# Shaping a minibinder against a phage portal protein

The target, a phage portal protein from Eubacteriales, or possibly one domain of it: MSSLKAFLNPVQVENKEVVVSNRFMEEGKVIPFIIRPITQKENEFLIKKYTRKDKKGAENFNRTEYVQALTACAVVFPNLNDAKLQEKYGLGDTEVLKNMLLVGEYATLASEVQTLSGLDTDINEDIEEAKNE

The starting binder, 77 residues long: SLEAEIRKALIELLKKFEKAEGDPKAQEKVFEAMVDAVAKMAKDSPDLREKFGDYLEDYGFNQKVENAERLLQKLNN

Predicted complex (target, then binder):
């Protein structure tokens, strides 16, 4: 019978640095975002939060708000819950990102968050295949 | 506006929460003060109570505030 050791000590998926643009600089250096992988439990919480039932009981999933929340939840740096950031950009980690980032910067960050957690593996596979050809 | 006043009050409390870093009991008390502020200021505005209640739920979760779920029940009347 196989031991439980592999499941008690899985290899950790590391945080990732993501440069969304050159607009975020400190002392002449471009500063990246740092993102982390999202756990299945966190993902289930977000899916449930952004799924609503209409009058007929049918479920309506707000993918836009879900992606915004997923992206914000994954950001380790900068701290999107920081009082100075929320004072400048608005209350809430999602509000901070939406008001801080340009549309393309946001898309880059959201794509990287999904890739790091394995939510969009087929897209990454296609990109890597294109690069090797 | 009332929404702007609530945001301003919450920002000041966020600063206090950050100063209590490393002291979970102090952070819990500040979180309770955030809940109390929304409960008081938005008592006659169900929409604002819902909006800031949602914010506080997310904040408490993200900051791993002990007893956040119990404290948030004050907003349910």
């Amino acid at each position: 019978m196989s031991s439980l050791k592999a499941f008690l000590n899985p290899v950790q998926v590391e945080n990732k640095e993501v440069v969304v643009s050159n607009r975020f600089m400190e002392e002449g250096k471009v500063i990246p975002f740092i993102i982390r992988p999202i756990t299945q439990k966190e993902n289930e919480f977000l899916i449930k939060k952004y799924t609503r039932k209409d009058k007929k009981g049918a479920e309506n999933f707000n993918r836009t708000e879900y992606v915004q929340a997923l992206t914000a939840c994954a950001v380790v740096f900068p701290n999107l819950n920081d009082a100075k950031l929320q004072e400048k950009y608005g209350l809430g980690d999602t509000e901070v990102l939406k008001n801080m980032l340009l549309v393309g910067e946001y898309a880059t960050l959201a794509s990287e968050v999904q890739t790091l957690s394995g939510l969009d593996t087929d897209i990454n596979e296609d990109i890597e295949e294109a690069k090797n050809e | 506006s009332l929404e702007a006043e609530i945001r301003k009050a919450l920002i000041e409390l966020l600063k206090k929460f950050e100063k209590a870093e490393g002291d979970p009991k102090a952070q819990e008390k500040v979180f309770e003060a955030m809940v109390d502020a929304v409960a008081k200021m938005a008592k006659d505005s169900p929409d604002l109570r819902e909006k800031f209640g949602d914010y506080l739920e997310d904040y408490g979760f993200n900051q791993k505030v002990e007893n956040a779920e119990r404290l948030l029940q004050k907003l349910n009347n």

The site centres on the target's Ala83, Gln86 and Glu87, which are helical, and its loop residues Asn81, Asp82, Leu91 and Gly92. Target Phe45, Lys49 and Asp93, also in helices, complete a surface that mixes hydrophobic groups with charges. The binder meets it with helices 1 and 3.

All structures and outcomes here are computed predictions, untested by experiment. Each step mutates the reference, the best binder so far, which is replaced only by a superior variant.

## 1. Glutamine 63 to methionine

Gln63, on binder helix 3, only grazes target Asn81. The mutant is superior by the score and becomes the reference. Met63 packs against Asn81, and binder Asn62 gains a hydrogen bond to the same residue. The flexible, nonpolar methionine probably fits this loop more closely.

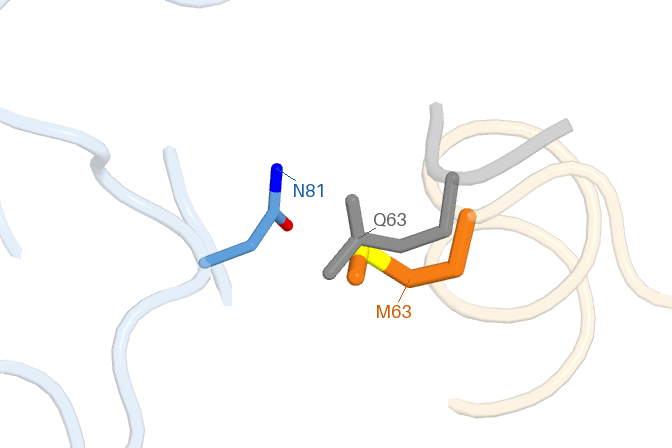
Glutamine 63 to methionine beside target Asn81, with the old side chain gray, the new one orange and the target blue. Each close-up shows one of several predicted models, with close polar atoms joined by dashes; a bond that most other predictions lack is treated as absent in the text.

## 2. Isoleucine 11 to valine, leucine 14 to phenylalanine, glutamate 18 to aspartate

On helix 1, Ile11 touches target Gln86, Glu87 and Leu91, Leu14 touches Ala83 and Gln86, and Glu18 hydrogen-bonds to the Ala83 backbone. By the score, the variant is far inferior. Val11 retains only Glu87, Asp18 keeps the bond, and Phe14 reaches Leu91, which binder Leu10 loses. The ring may crowd the interface, although this step cannot separate the mutations.

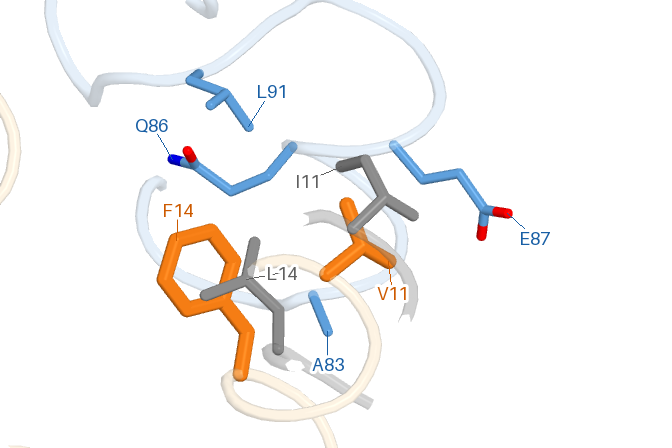
Isoleucine 11 to valine and leucine 14 to phenylalanine, with target Ala83, Gln86, Glu87 and Leu91.

## 3. Arginine 7 to tryptophan, tyrosine 55 to methionine, asparagine 62 to tryptophan

Arg7 and Tyr55 both rest on target Leu91, while Asn62 hydrogen-bonds to target Asn81 and Asp93. The result is far inferior, and the binder cannot be placed reliably. Replacing a small bridging amide with an indole is one possible cause.

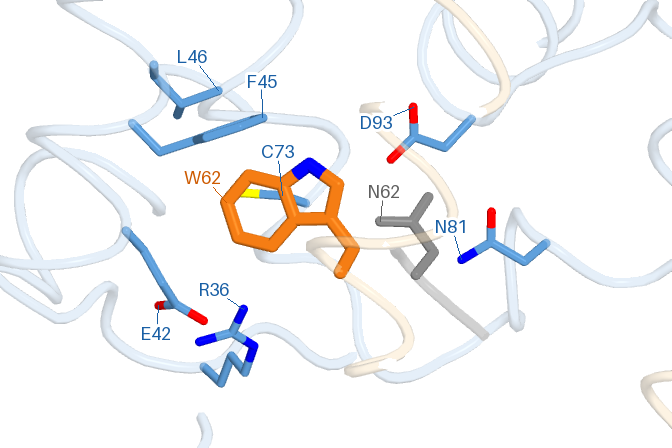
Asparagine 62 to tryptophan, with target residues including Phe45, Asn81 and Asp93.

## 4. Serine 45 to aspartate

Binder Ser45 lies in a loop without lasting target contact. The score is essentially unchanged, and serine stays. Asp45 likewise finds no steady partner.

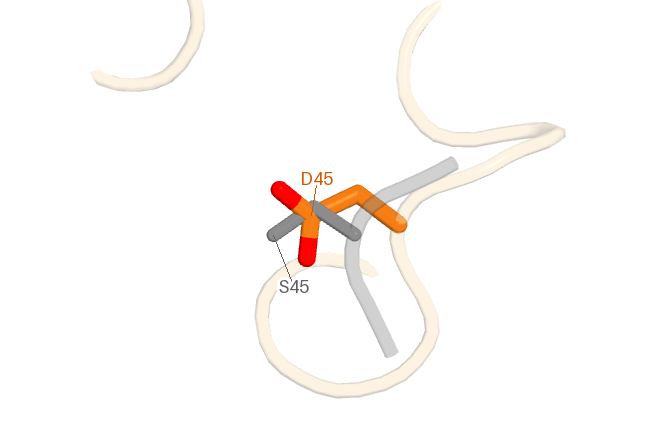
Serine 45 to aspartate, with no target residue near enough to draw.

## 5. Isoleucine 11 to tyrosine, glutamate 18 to glutamine, tyrosine 55 to isoleucine

Ile11 and Tyr55 share target Gln86 and Leu91, and Glu18 holds target Ala83. This combination proves far inferior. No dependable arrangement of the complex emerges, so contacts cannot explain the loss.

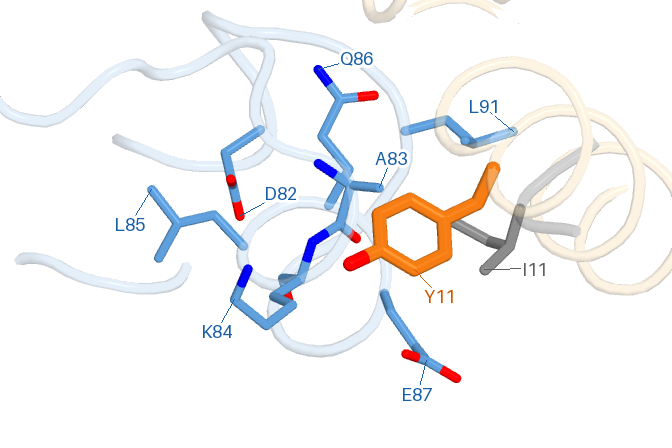
Isoleucine 11 to tyrosine, laid onto the earlier design's pose, near target Gln86, Glu87 and Leu91.

## 6. Isoleucine 11 to leucine, leucine 14 to tryptophan, lysine 15 to tyrosine

Ile11 and Leu14 both lie against target Gln86, and Lys15 forms a salt bridge with target Glu87. The mutant is far inferior by the score. Leu11 touches only Glu87, Tyr15 trades the bridge for packing on target Ala83 and Lys84, and Trp14 reaches target Leu91 as binder Arg7 and Leu10 leave it. As in step 2, a ring at 14 may displace helix 1.

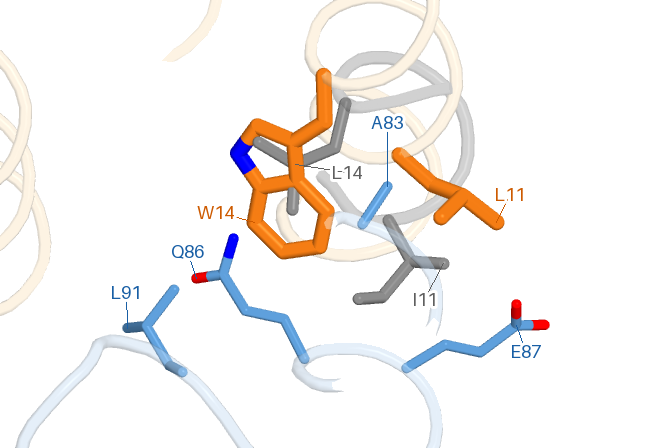
Leucine 14 to tryptophan and isoleucine 11 to leucine, with target Ala83, Gln86, Glu87 and Leu91.

## 7. Isoleucine 11 to histidine, aspartate 58 to glutamate, asparagine 62 to alanine

Ile11 covers target Gln86, Glu87 and Leu91, Asp58 pairs with target Lys49, and Asn62 links target Asn81 and Asp93. Together the mutations are far inferior. His11 preserves the packing and bonds to the Gln86 backbone, but Ala62 loses both hydrogen bonds. Glu58 gives up the salt bridge, bonds to target Tyr50 and approaches the like-charged Asp93. The polar losses on helix 3 plausibly outweigh the gains.

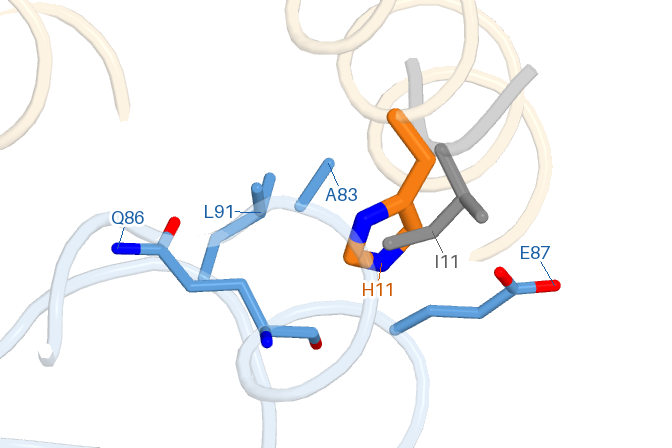
Isoleucine 11 to histidine, with target Ala83, Gln86, Glu87 and Leu91.

## 8. Leucine 14 to glutamine

Leu14 sits against target Ala83 and Gln86. This mutation alone makes the design far inferior by the score. Gln14 merely brushes its target neighbours. Since the two side chains are similar in size, leucine's nonpolar surface is probably what matters.

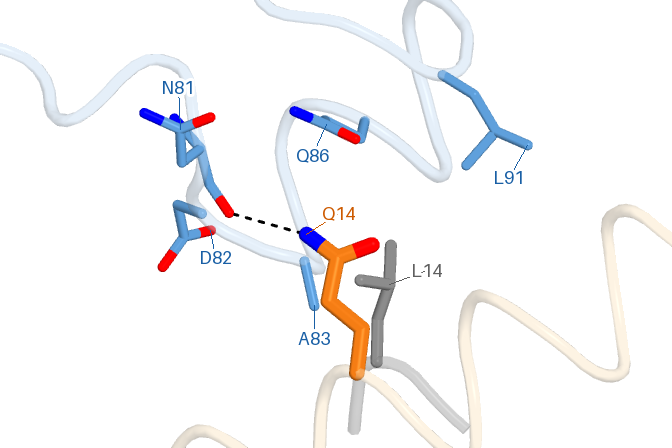
Leucine 14 to glutamine, with target Asn81, Ala83, Gln86 and Leu91.

## 9. Arginine 7 to lysine, glutamate 18 to aspartate, tyrosine 55 to phenylalanine

Arg7 touches target Leu91, Glu18 bonds to target Ala83, and Tyr55 covers target Leu91 and Gly92 while hydrogen-bonding to Gln86. The variant is superior, and all three mutations enter the reference. Lys7 and Asp18 keep those interactions, Phe55 keeps the packing without the bond, and binder Lys15 gains contact with Ala83. The hydroxyl appears dispensable, though no single mutation can take the credit.

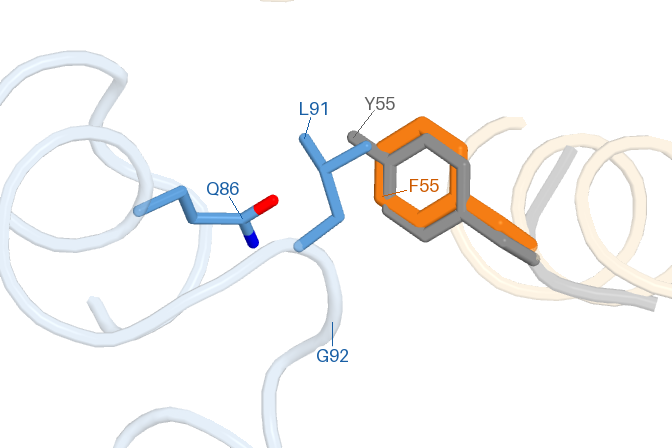
Tyrosine 55 to phenylalanine, with target Gln86, Leu91 and Gly92.

## 10. Lysine 7 to methionine, isoleucine 11 to threonine, aspartate 58 to glycine

Lys7 and Ile11 meet target Leu91, and Asp58 bridges to target Lys49. By the score, this design is inferior. Met7 retains Leu91, Thr11 touches only target Glu87, and Gly58 loses the bridge. New binder contacts with target Glu42 and Phe45 apparently fail to compensate, and glycine may also loosen helix 3.

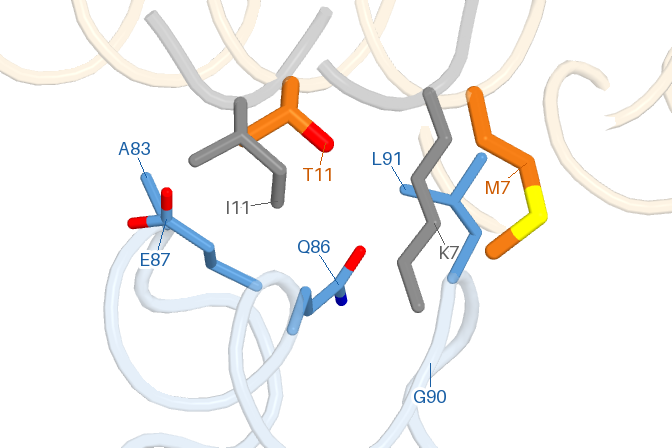
Isoleucine 11 to threonine and lysine 7 to methionine, with target Gln86, Glu87 and Leu91.

## 11. Lysine 15 to alanine

Lys15 leans on target Ala83 and pairs with target Glu87. The truncated variant is inferior. Ala15 scarcely reaches Ala83 and cannot form a salt bridge, suggesting that lysine's charge, length or both contribute.

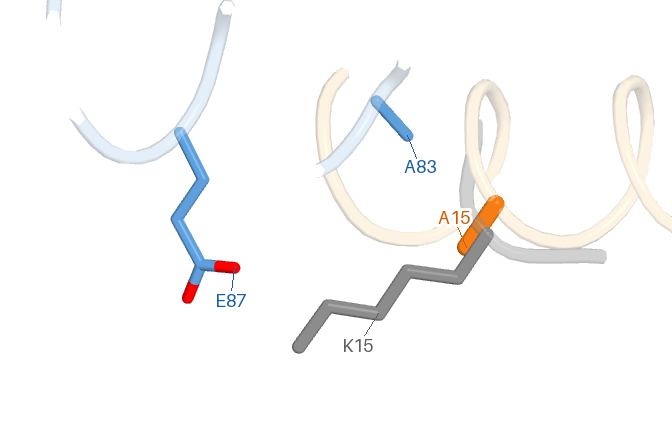
Lysine 15 to alanine, with target Ala83 and Glu87.

## 12. Lysine 7 to glutamine, lysine 15 to glutamate, tyrosine 59 to phenylalanine

The original residues contact target Leu91, Glu87 and Asn81, respectively. The score marks the variant as far inferior. Gln7 and Phe59 keep their partners, but Glu15 sets a negative charge beside Glu87, and binder Asn62 loses Asn81. Repulsion is a likely contributor, consistent with step 11.

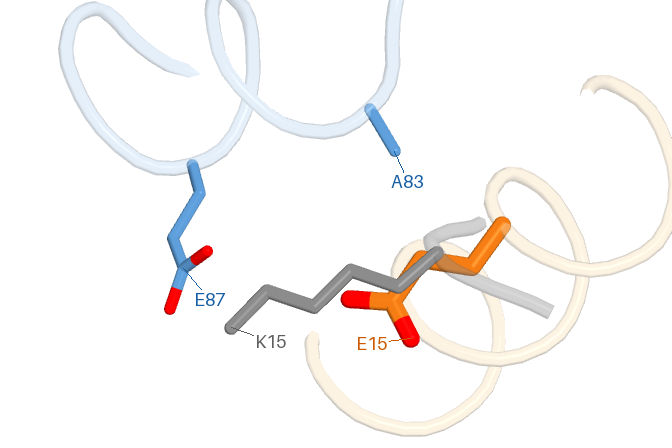
Lysine 15 to glutamate, with target Ala83 and Glu87.

## 13. Phenylalanine 52 to tyrosine

Phe52, on helix 3, presses against target Leu91. The mutant is about level with the reference and is not retained. Tyr52 makes the same contact, so the ring seems to do the work.

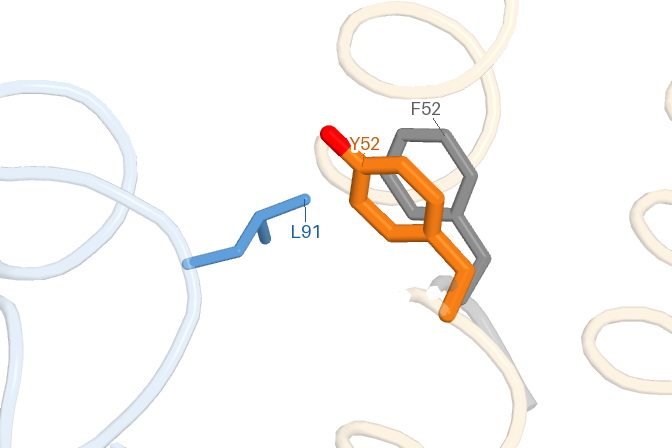
Phenylalanine 52 to tyrosine, with target Leu91.

## 14. Phenylalanine 61 to arginine

Phe61, also on helix 3, has no consistent target partner. Arginine is superior by the score and joins the reference. Arg61 packs against target Phe45, despite lying near the positive target Lys49. Arginine's long chain and flat guanidinium group suit aromatic surfaces, which may outweigh the repulsion.

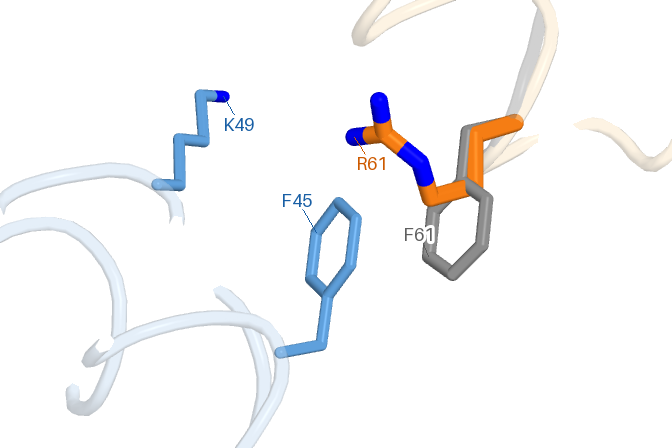
Phenylalanine 61 to arginine, with target Phe45 and Lys49.

## 15. Isoleucine 11 to arginine, tyrosine 59 to leucine, arginine 61 to tyrosine

Ile11 contacts target Gln86, Glu87 and Leu91, Tyr59 target Asn81, and Arg61 target Phe45. The resulting design is far inferior. Leu59 keeps Asn81, but Arg11 and Tyr61 hardly touch the target, and binder Asn62 loses Asn81. A new salt bridge from binder Glu50 to target Arg52 seems too little to offset these losses.

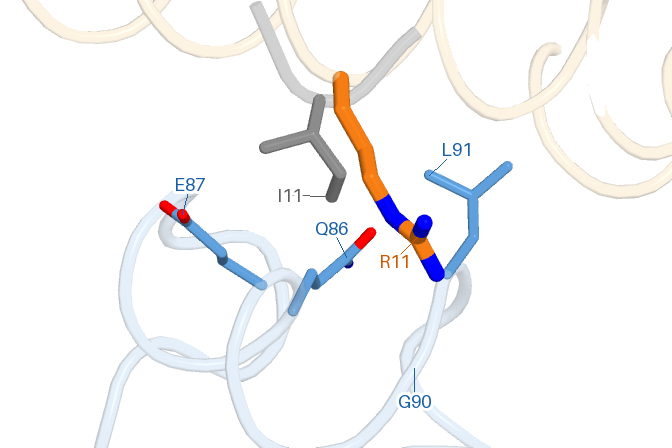
Isoleucine 11 to arginine, with target Gln86, Glu87, Gly90 and Leu91.

## 16. Leucine 14 to lysine

Leu14 still rests on target Ala83 and Gln86. Lysine is far inferior by the score. It keeps both contacts, adds target Leu91, and hydrogen-bonds to Gln86 and the target's Asn81 backbone, while binder Asn62 loses Asn81. Burying a charge and disturbing Asn62 probably cost more than the new bonds return.

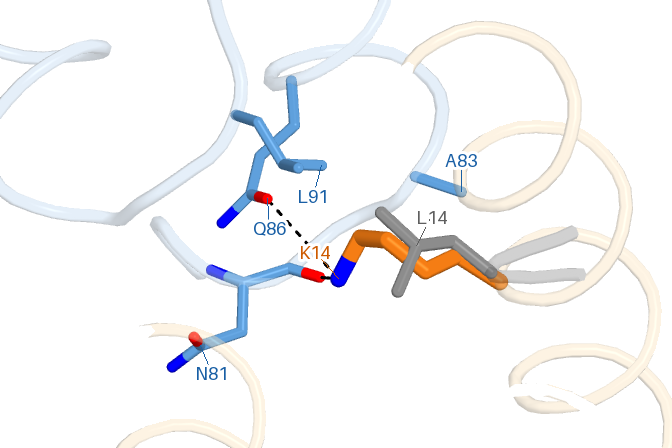
Leucine 14 to lysine, with target Asn81, Ala83, Gln86 and Leu91.

## 17. Lysine 7 to arginine

Lys7 lies along target Leu91. The reversion leaves the score about where it was, and lysine remains. Arg7 packs there too, presumably because both residues offer an aliphatic stem.

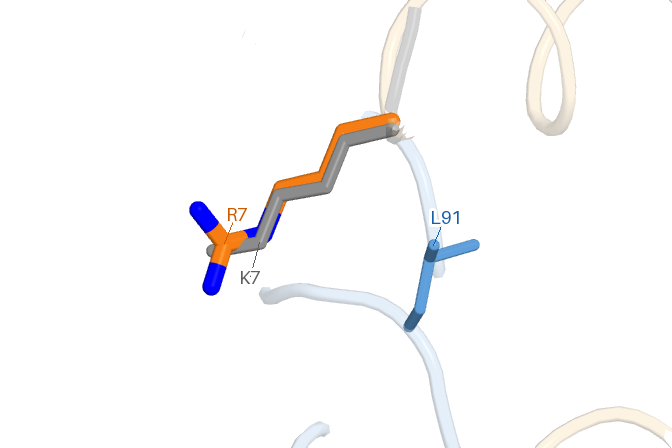
Lysine 7 to arginine, with target Leu91.

## 18. Isoleucine 11 to valine

Ile11 spans target Gln86, Glu87 and Leu91. The two designs are comparable by the score, so isoleucine stays. Val11 holds only Glu87, implying that the other contacts are dispensable here. With Asp18 also accommodated in step 9, Phe14 becomes the likeliest cause of the loss in step 2.

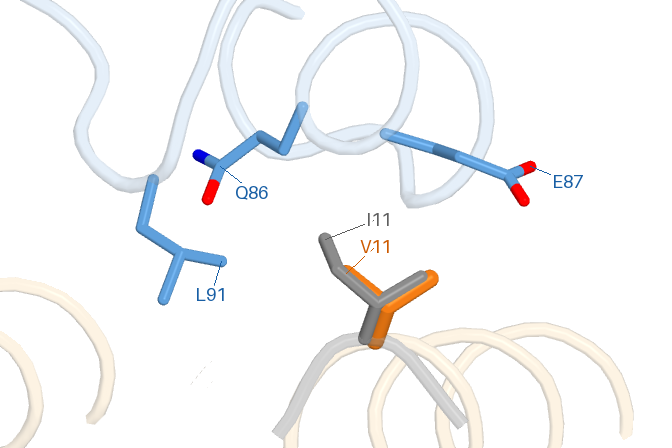
Isoleucine 11 to valine, with target Gln86, Glu87 and Leu91.

## 19. Aspartate 18 to tyrosine

Asp18 hydrogen-bonds to the backbone of target Ala83, close to the like-charged target Asp82. The mutant is far inferior. Tyr18 only skims Asp82, binder Leu14 and Lys15 lose Ala83, and binder Tyr59 loses target Asn81. The backbone bond, which glutamate also makes, probably helps position helix 1, and the ring's bulk may add to the damage.

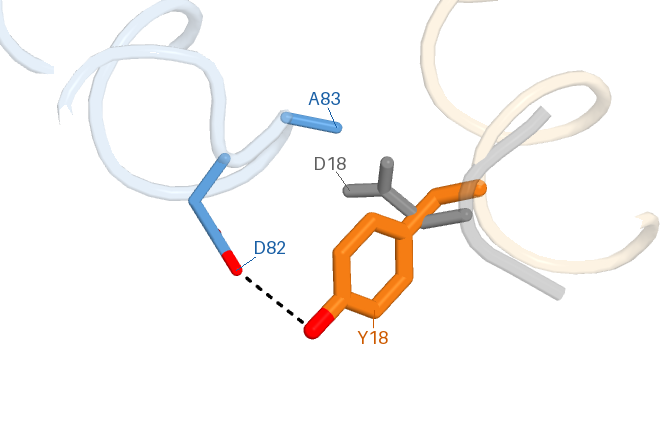
Aspartate 18 to tyrosine, with target Asp82 and Ala83.

## What the target wants from a binder

The best design is the reference from step 14: SLEAEIKKALIELLKKFDKAEGDPKAQEKVFEAMVDAVAKMAKDSPDLREKFGDFLEDYGRNMKVENAERLLQKLNN

It carries Lys7, Asp18, Phe55, Arg61 and Met63, is far superior to the start by the score, and has a confidently predicted interface.

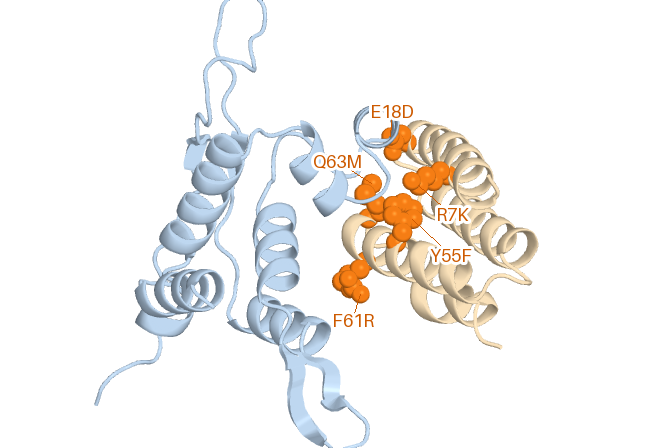
The final complex, with the target pale blue, the binder pale orange and side chains that differ from the start as orange spheres.

On binder helix 1, the predictions favor leucine at 14 against target Ala83 and Gln86, lysine at 15 opposite target Glu87, and an acidic residue at 18 bonded to the Ala83 backbone. Position 11 accepts isoleucine or valine, and position 7 lysine or arginine.

On helix 3, they favor methionine at 63 against target Asn81 and arginine at 61 against target Phe45. The best design also keeps aromatic rings at 52 and 55 on target Leu91, Asp58 paired with target Lys49, and Asn62 between target Asn81 and Asp93, although no single mutation tests the need for these features.

The predictions disfavor glutamine, lysine and probably large rings at binder position 14, loss of the positive side chain at 15, and tyrosine at 18. Variants that separate binder Asn62 from target Asn81 also fare poorly, even when they add hydrogen bonds elsewhere.